# Tuning a minibinder against a DinB family protein

The binder covered a mostly helical surface of a DinB family protein from Actinomycetota, where arginines and glutamates lay among threonines, a glutamine, a histidine and a phenylalanine. The 80-residue minibinder met it with five strands and their loops. All structures and outcomes here were computed, and none was measured at the bench.

Target sequence: MTERPDPPRLGDERETLRVFLDFHRATLAMKCEGLSDEDLRKQSMPPSTLSLLGLVRHMAEVERNWFRRVLNSEDIEHVWSDNRDFQAAYDASNSTREEAFTAWQTEVEHARRIEREAESLDVSKYFARWEEEVSLRFVMLHMIHEYARHNGHADFLREGVDGVTGA

Starting binder: GVKELVERMSKEVEEEYGVELVSVTADYYKKDKALFIAVTFYNPKRESEAFLSFFIYADGTVEAFLDVNYQYIELEASLN

Structure prediction before any mutation:
């Protein structure tokens, strides 16, 4: 009876990875339910400067980097980050729920399209920062790993805002 | 056209899911020469967002997707 996408226990690798990724996308969105812009910006676990809204902005950049910039070879800029400040996405001090979720969902929709159109998990592209090729399989696993870690952060951040718990 | 499709499907989503339209954004997706349109809704049931998105390609084909109540659903859509 879960409301989030439920990863299949049997079946094909690509679908399993896709549903795990969507499960974690849904989890981050769940952690933000019912919170105001002020609550979403709150750095509720000092000395960390993380906030829930900062995590949403960061995940928008991560989606954009791996799917659009790397796998789809799009010549596009980062949303908030640049070469001089790779951490700018985390700074939610001048951001709103509407801005961050619109950006994040836009990147997720492009990411879903790029994954769905790829011919196989083995398609690969050169990633200049690491000077090596990366496959769609690697990117899907990396995204799942990235979300799982940040959803752990989101669990504590949400608890710090209003005491709501759960994974 | 595009405007009529987006307006009609947005209204259908509002009625079926009880969500409230907040904004519409559009962007041109240069890589595939496609128009991307995102409709953002407020979902009072979840106190969160829902999204209806469109990819509209040069040959006139349309892909439409709804992300609501943590489910991702492909919808049938056409410009006719």
């Amino acid at each position: 009876m879960t409301e989030r996408p439920d990863p299949p226990r049997l079946g094909d690798e690509r679908e399993t990875l896709r549903v795990f990724l969507d499960f974690h996308r849904a989890t981050l969105a769940m952690k933000c339910e019912g919170l105001s812009d002020e609550d979403l910006r709150k750095q509720s676990m000092p000395p960390s400067t993380l906030s829930l809204l900062g995590l949403v902005r960061h995940m928008a950049e991560v989606e954009r980097n791996w799917f659009r910039r790397v796998l789809n070879s799009e010549d596009i800029e980062h949303v908030w980050s640049d070469n001089r400040d790779f951490q700018a996405a985390y700074d939610a001090s001048n951001s709103t729920r509407e801005e961050a979720f619109t950006a994040w969902q836009t990147e997720v929709e492009h990411a879903r399209r790029i994954e769905r159109e790829a011919e196989s998990l083995d398609v690969s592209k050169y990633f200049a920062r690491w000077e090596e090729e990366v496959s769609l399989r690697f990117v899907m696993l990396h995204m799942i790993h990235e979300y799982a870690r940040h959803n752990g952060h989101a669990d504590f951040l949400r608890e710090g805002v209003d005491g709501v718990t759960g994974a | 056209g595009v405007k009529e499709l987006v307006e009609r499907m947005s209204k259908e989503v509002e009625e079926e899911y009880g969500v409230e339209l907040v904004s519409v954004t559009a962007d041109y997706y240069k890589k595939d020469k496609a128009l991307f349109i995102a409709v953002t809704f407020y979902n009072p049931k979840r106190e969160s967002e829902a999204f209806l998105s469109f990819f509209i390609y040069a040959d006139g084909t349309v892909e439409a997707f709804l992300d609501v109540n943590y489910q991702y659903i492909e919808l049938e859509a056409s410009l006719n």

Each variant was made from the incumbent, the best design so far, and compared with it. Substituted positions always belong to the binder.

## The outer strands and their neighbors

The first variant changed Y to F at position 72, on strand 5, where tyrosine lay against target E109 and R112 and hydrogen-bonded to E109. It was dropped, with far worse predicted binding. Phenylalanine touched both residues but lost the hydrogen bond, suggesting that this charged patch needs a polar tip.

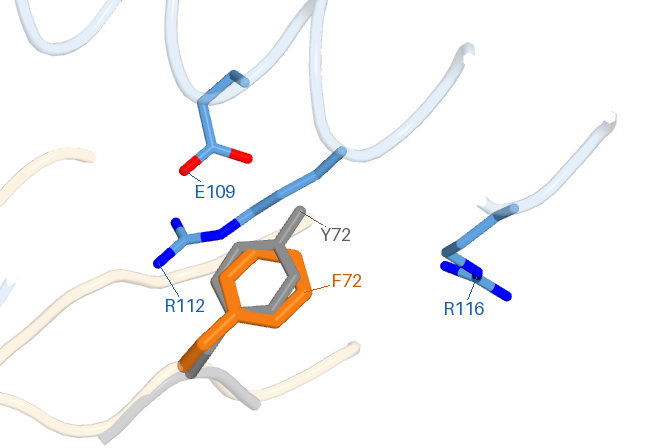
Y to F at position 72, with the old side chain gray, the new one orange and target E109, R112 and R116 blue. In every panel, a dashed line is a polar contact in that particular model; some don't hold up in repeat predictions, and the text doesn't count them.

On strand 1, a variant combined T to V at position 25, D to E at 27 and Y to D at 29. The threonine had grazed target T102, the aspartate had no steady partner, and the tyrosine had engaged target N72, E74, H110 and R113. The computed call was favorable, and this became the incumbent. Binder E27 formed a salt bridge with target R68 and a hydrogen bond with H110, while binder D29 paired with target R113. The charge pairs may have helped, though no substitution was tested alone.

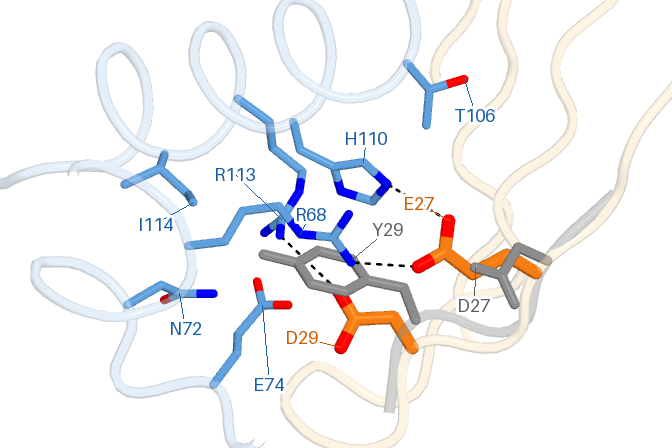
Y to D at position 29 and D to E at 27, with target R68, E74, H110 and R113.

Introducing F to K at position 65, on strand 4, replaced a ring resting on target R116. Predicted affinity fell sharply. Lysine only brushed target E109, probably giving up useful packing while bringing positive charge near arginines.

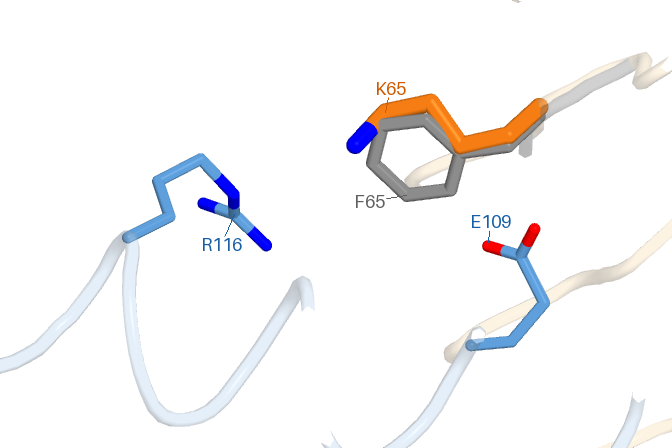
F to K at position 65, with target E109 and R116.

The change of E to N at position 47, on strand 3, involved a residue whose backbone bonded to target G34 and R97. The modelled hold was about as tight, so the incumbent stayed. Asparagine kept the G34 backbone pairing and added hydrogen bonds to target G34 and L35; perhaps the backbone mattered more than the side chain.

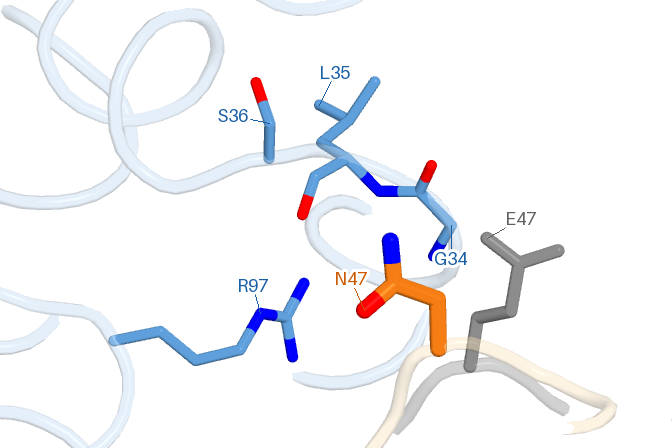
E to N at position 47, with target G34, L35 and R97.

With Y to E at position 72, the binder gave up the ring that met target E109 and R112. The predicted bond was about as strong as in the incumbent, which was retained. Glutamate formed a salt bridge with target R112, plausibly offsetting the lost ring and the like charge of E109 nearby.

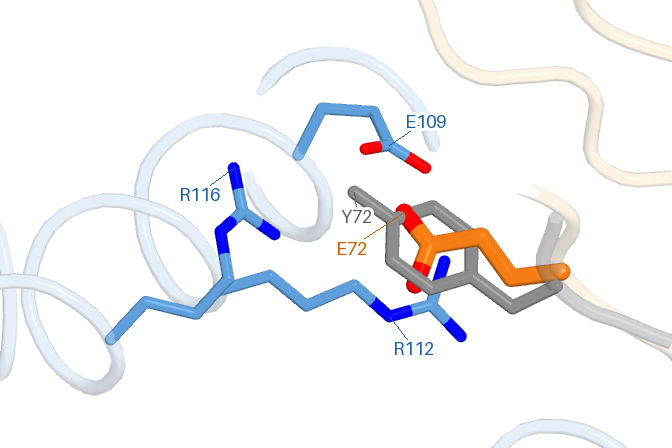
Y to E at position 72, with target E109, R112 and R116.

Another variant joined D to Y at position 67 with Y to K at both 70 and 72. The aspartate had paired with target R112, binder Y70 had covered target A26, A29, M30 and E33, and binder Y72 had met target E109 and R112. The combination greatly weakened predicted affinity. The binder shifted pose, with position 67 against target F86, 72 bonded to target R84 and 70 unengaged. Losing several anchors together may have caused the move.

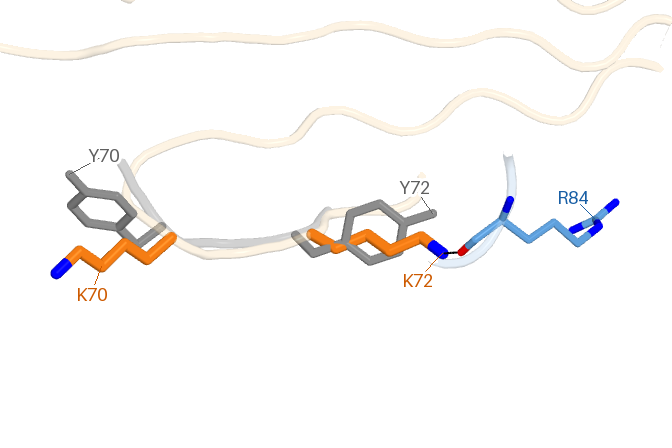
Y to K at positions 70 and 72, with target R84 and the old binder laid onto the new pose.

## The central strands and the long target helix

T to H at position 40 came with E to Y at 49 and Y to E at 72. The old residues had, respectively, hydrogen-bonded to target T102, contacted target R97 and F101, and met target E109 and R112. The variant was dropped as a far worse predicted binder. Histidine bonded to target Q105 and T106, tyrosine to target R97, and glutamate to target R116. These contacts did not explain the loss.

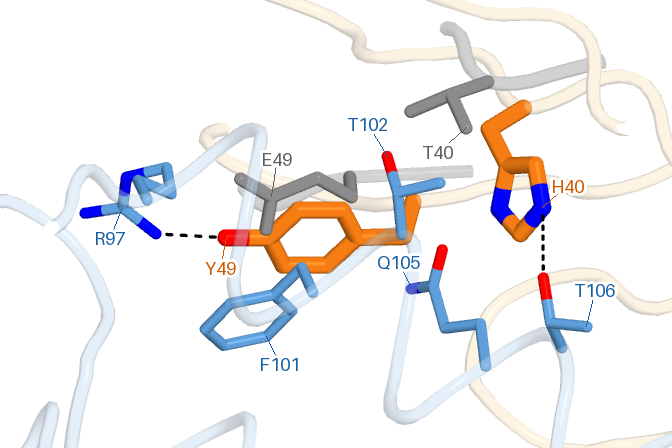
E to Y at position 49 and T to H at 40, with target R97, F101, T102, Q105 and T106.

E to Y at position 49 was then evaluated alone, replacing a strand 3 glutamate that formed a salt bridge with target R97 and touched F101. The predicted effect was favorable, making this the incumbent. Tyrosine lay against target R97, E98 and F101, hydrogen-bonding to R97 and the E98 backbone. Broader packing with a polar tip apparently outweighed the salt bridge.

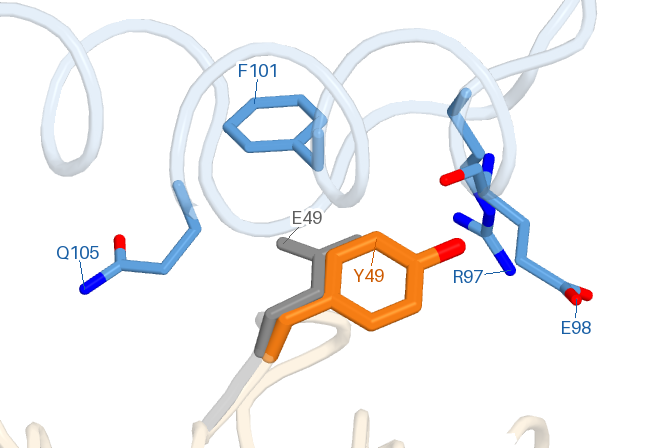
E to Y at position 49, with target R97, E98 and F101.

Introducing T to H at position 40 alone replaced the strand 2 hydroxyl bonded to target T102. Computed affinity decreased greatly. Histidine touched T102 without that bond, and binder V22 and V25 lost their target contacts. The ring may have been too bulky here.

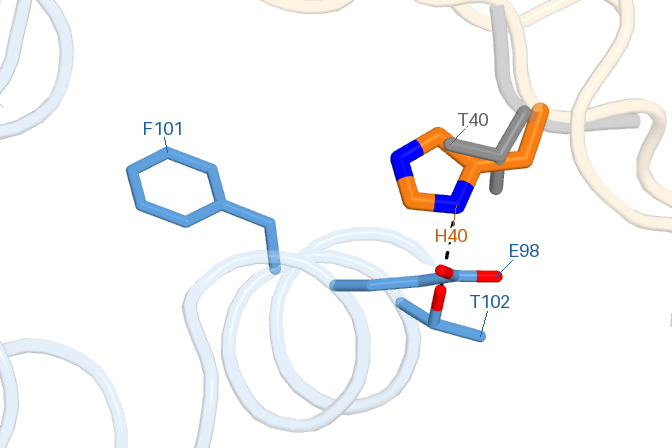
T to H at position 40, with target E98, F101 and T102.

The next change combined Y to W at position 49, F to N at 55 and D to N at 67. The tyrosine had covered target R97, E98 and F101, the phenylalanine target E109, H110 and R113, and the aspartate had bonded to target Q105 and R112. The modelled hold was much looser. Tryptophan missed target F101, position 55 only skimmed target R113, and position 67 lost its salt bridge. Any of these could have contributed.

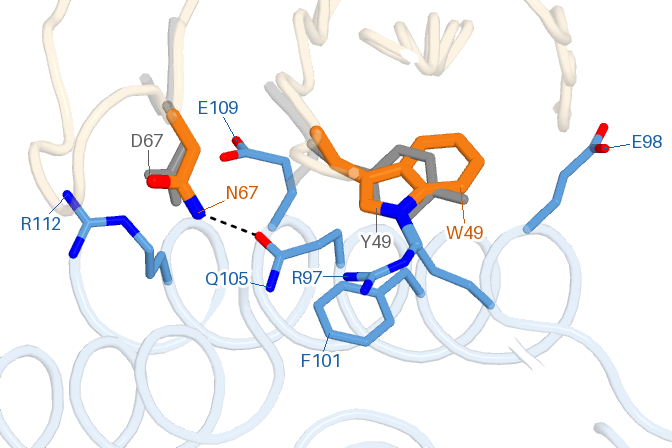
Y to W at position 49 and D to N at 67, with target R97, F101, Q105 and R112.

T to H at position 40 was also combined with N to H at 69 and Q to N at 71. The threonine had bonded to target T102, the asparagine had grazed target E3, and the glutamine had bonded to that residue's backbone. The predicted bond was far weaker than in the incumbent. Position 71 lost its contact, while binder H40 did hydrogen-bond to target T102. Binder V22 and V25 again disengaged, consistent with crowding, although the substitutions' effects could not be separated.

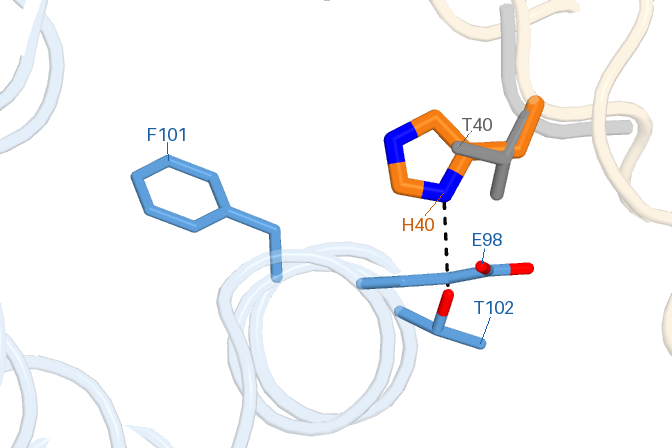
T to H at position 40, with target E98, F101 and T102.

F to T at position 36, on strand 2, replaced a ring spanning target T106, E109 and H110. It severely weakened expected affinity. Threonine reached only H110, and binder E27 lost its hydrogen bond to that histidine. The small side chain probably left a gap.

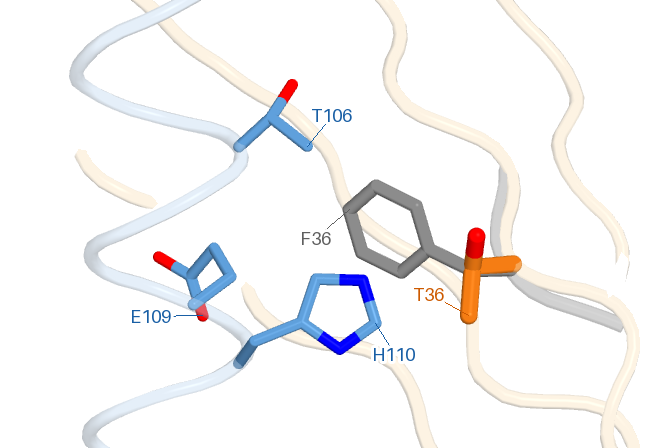
F to T at position 36, with target T106, E109 and H110.

F to Y at position 65 added a hydroxyl to the ring lying on target R116. The prediction showed no real gain or loss, and phenylalanine stayed. Tyrosine kept the packing and hydrogen-bonded to that arginine. Together with the lysine variant, this suggested that the ring was what counted.

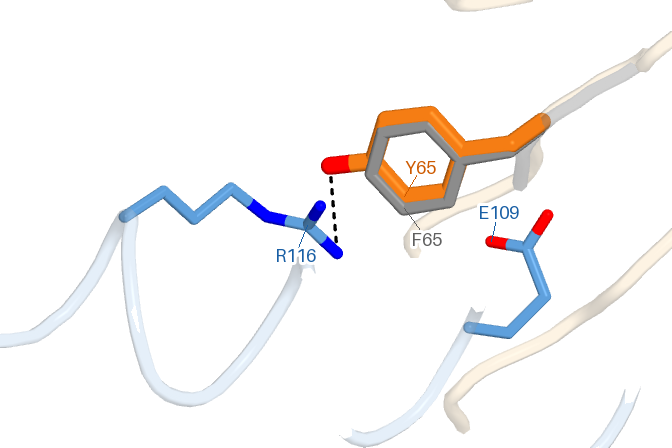
F to Y at position 65, with target E109 and R116.

A to L at position 38 enlarged a strand 2 residue that scarcely reached target T106. The computed call was favorable, and the variant became the incumbent. Leucine nestled against target T102, Q105 and T106, and binder S53 gained a hydrogen bond to target E109. Leucine likely filled spare room against the carbon atoms of those polar side chains.

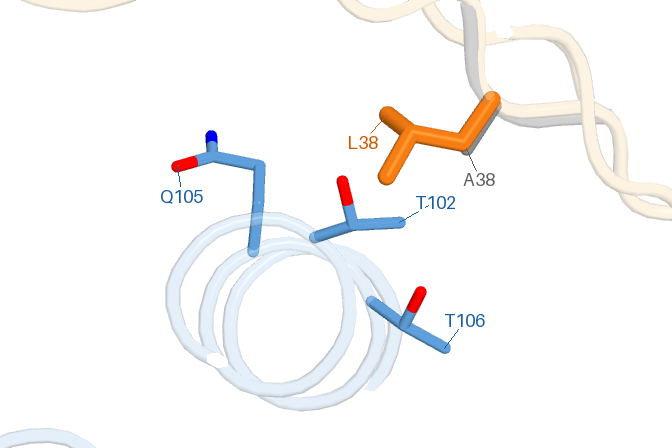
A to L at position 38, with target T102, Q105 and T106.

Introducing F to W at position 55 enlarged the strand 3 ring covering target E109, H110 and R113. Predicted affinity was essentially unchanged, and the incumbent stood. Tryptophan kept target H110 and R113 but lost E109, so the added bulk seemed to buy nothing.

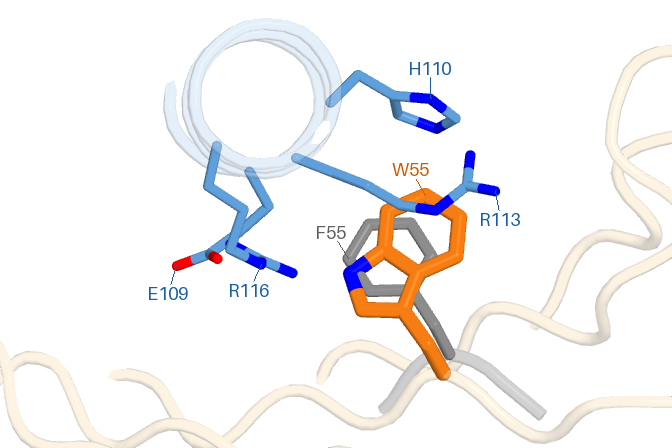
F to W at position 55, with target E109, H110 and R113.

The change of F to K at position 55 put a flexible, charged chain over the same target residues. The modelled hold was looser. Lysine touched only target R113, which lost its salt bridge to binder D29. Reduced packing and charge repulsion were plausible causes.

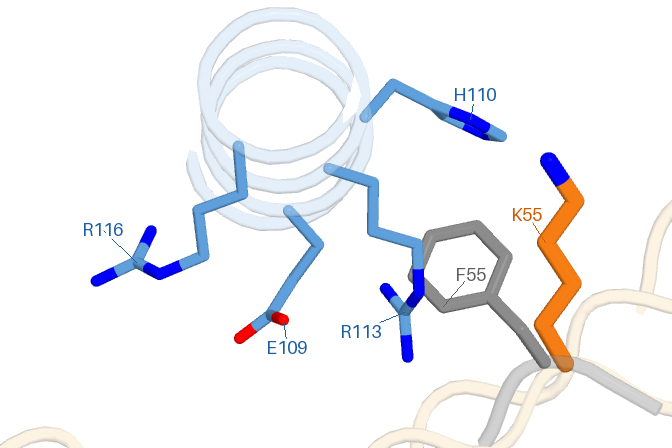
F to K at position 55, with target E109, H110 and R113.

## The rim of the interface

N to S at position 69 shortened a loop residue that only brushed target E3. The predicted bond was about as strong as in the incumbent, which remained. Serine was equally peripheral, probably explaining the indifference.

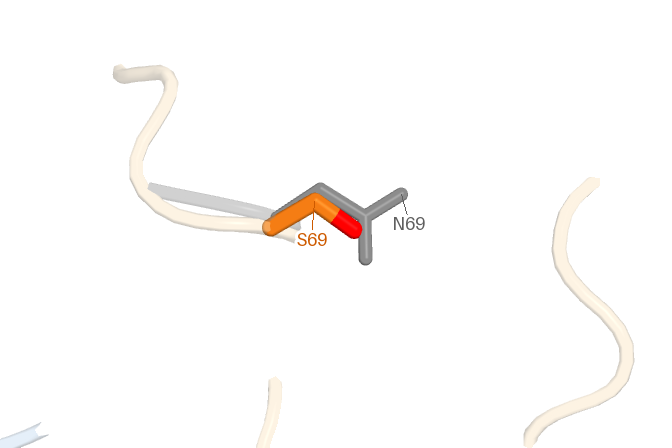
N to S at position 69, with no target residue close enough to be drawn.

V to N at position 25 put an amide where valine had leaned on target T102. It left expected affinity much as it was and was not kept. Asparagine made only glancing contact, suggesting that this packing contributed little.

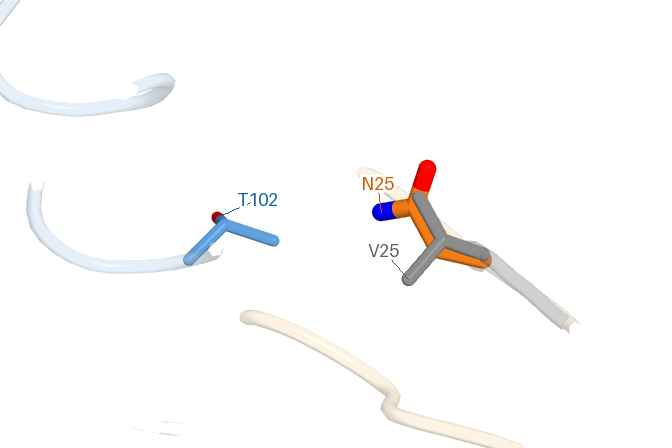
V to N at position 25, with target T102.

## The whole interface

The best design carried V25, E27, D29, L38 and Y49. Its predicted binding was far better than the starting binder's, and its interface was modelled with confidence.

Final binder: GVKELVERMSKEVEEEYGVELVSVVAEYDKKDKALFILVTFYNPKRESYAFLSFFIYADGTVEAFLDVNYQYIELEASLN

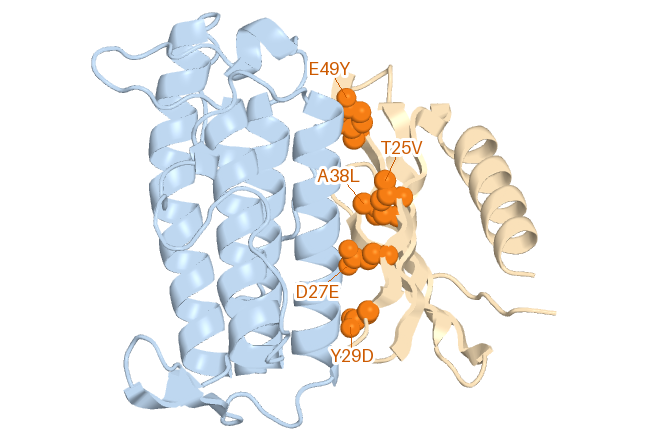
The final complex, with the target pale blue, the binder pale orange and side chains that differ from the start as orange spheres.

The predictions favored broad packing along the target helix running from R97 to R116: aromatic rings at binder positions 36, 55 and 65, leucine at 38 and tyrosine at 49. Around these, they favored a compact threonine at 40, a polar tip at 72 and, as a jointly tested set, acids at 27 and 29 facing target R68 and R113. Binder positions 25, 47 and 69 tolerated the alternatives tried.

They disfavored lysine in place of the rings at 55 and 65, threonine at 36, histidine at 40, phenylalanine at 72, and the joint replacement tried at binder D67, Y70 and Y72.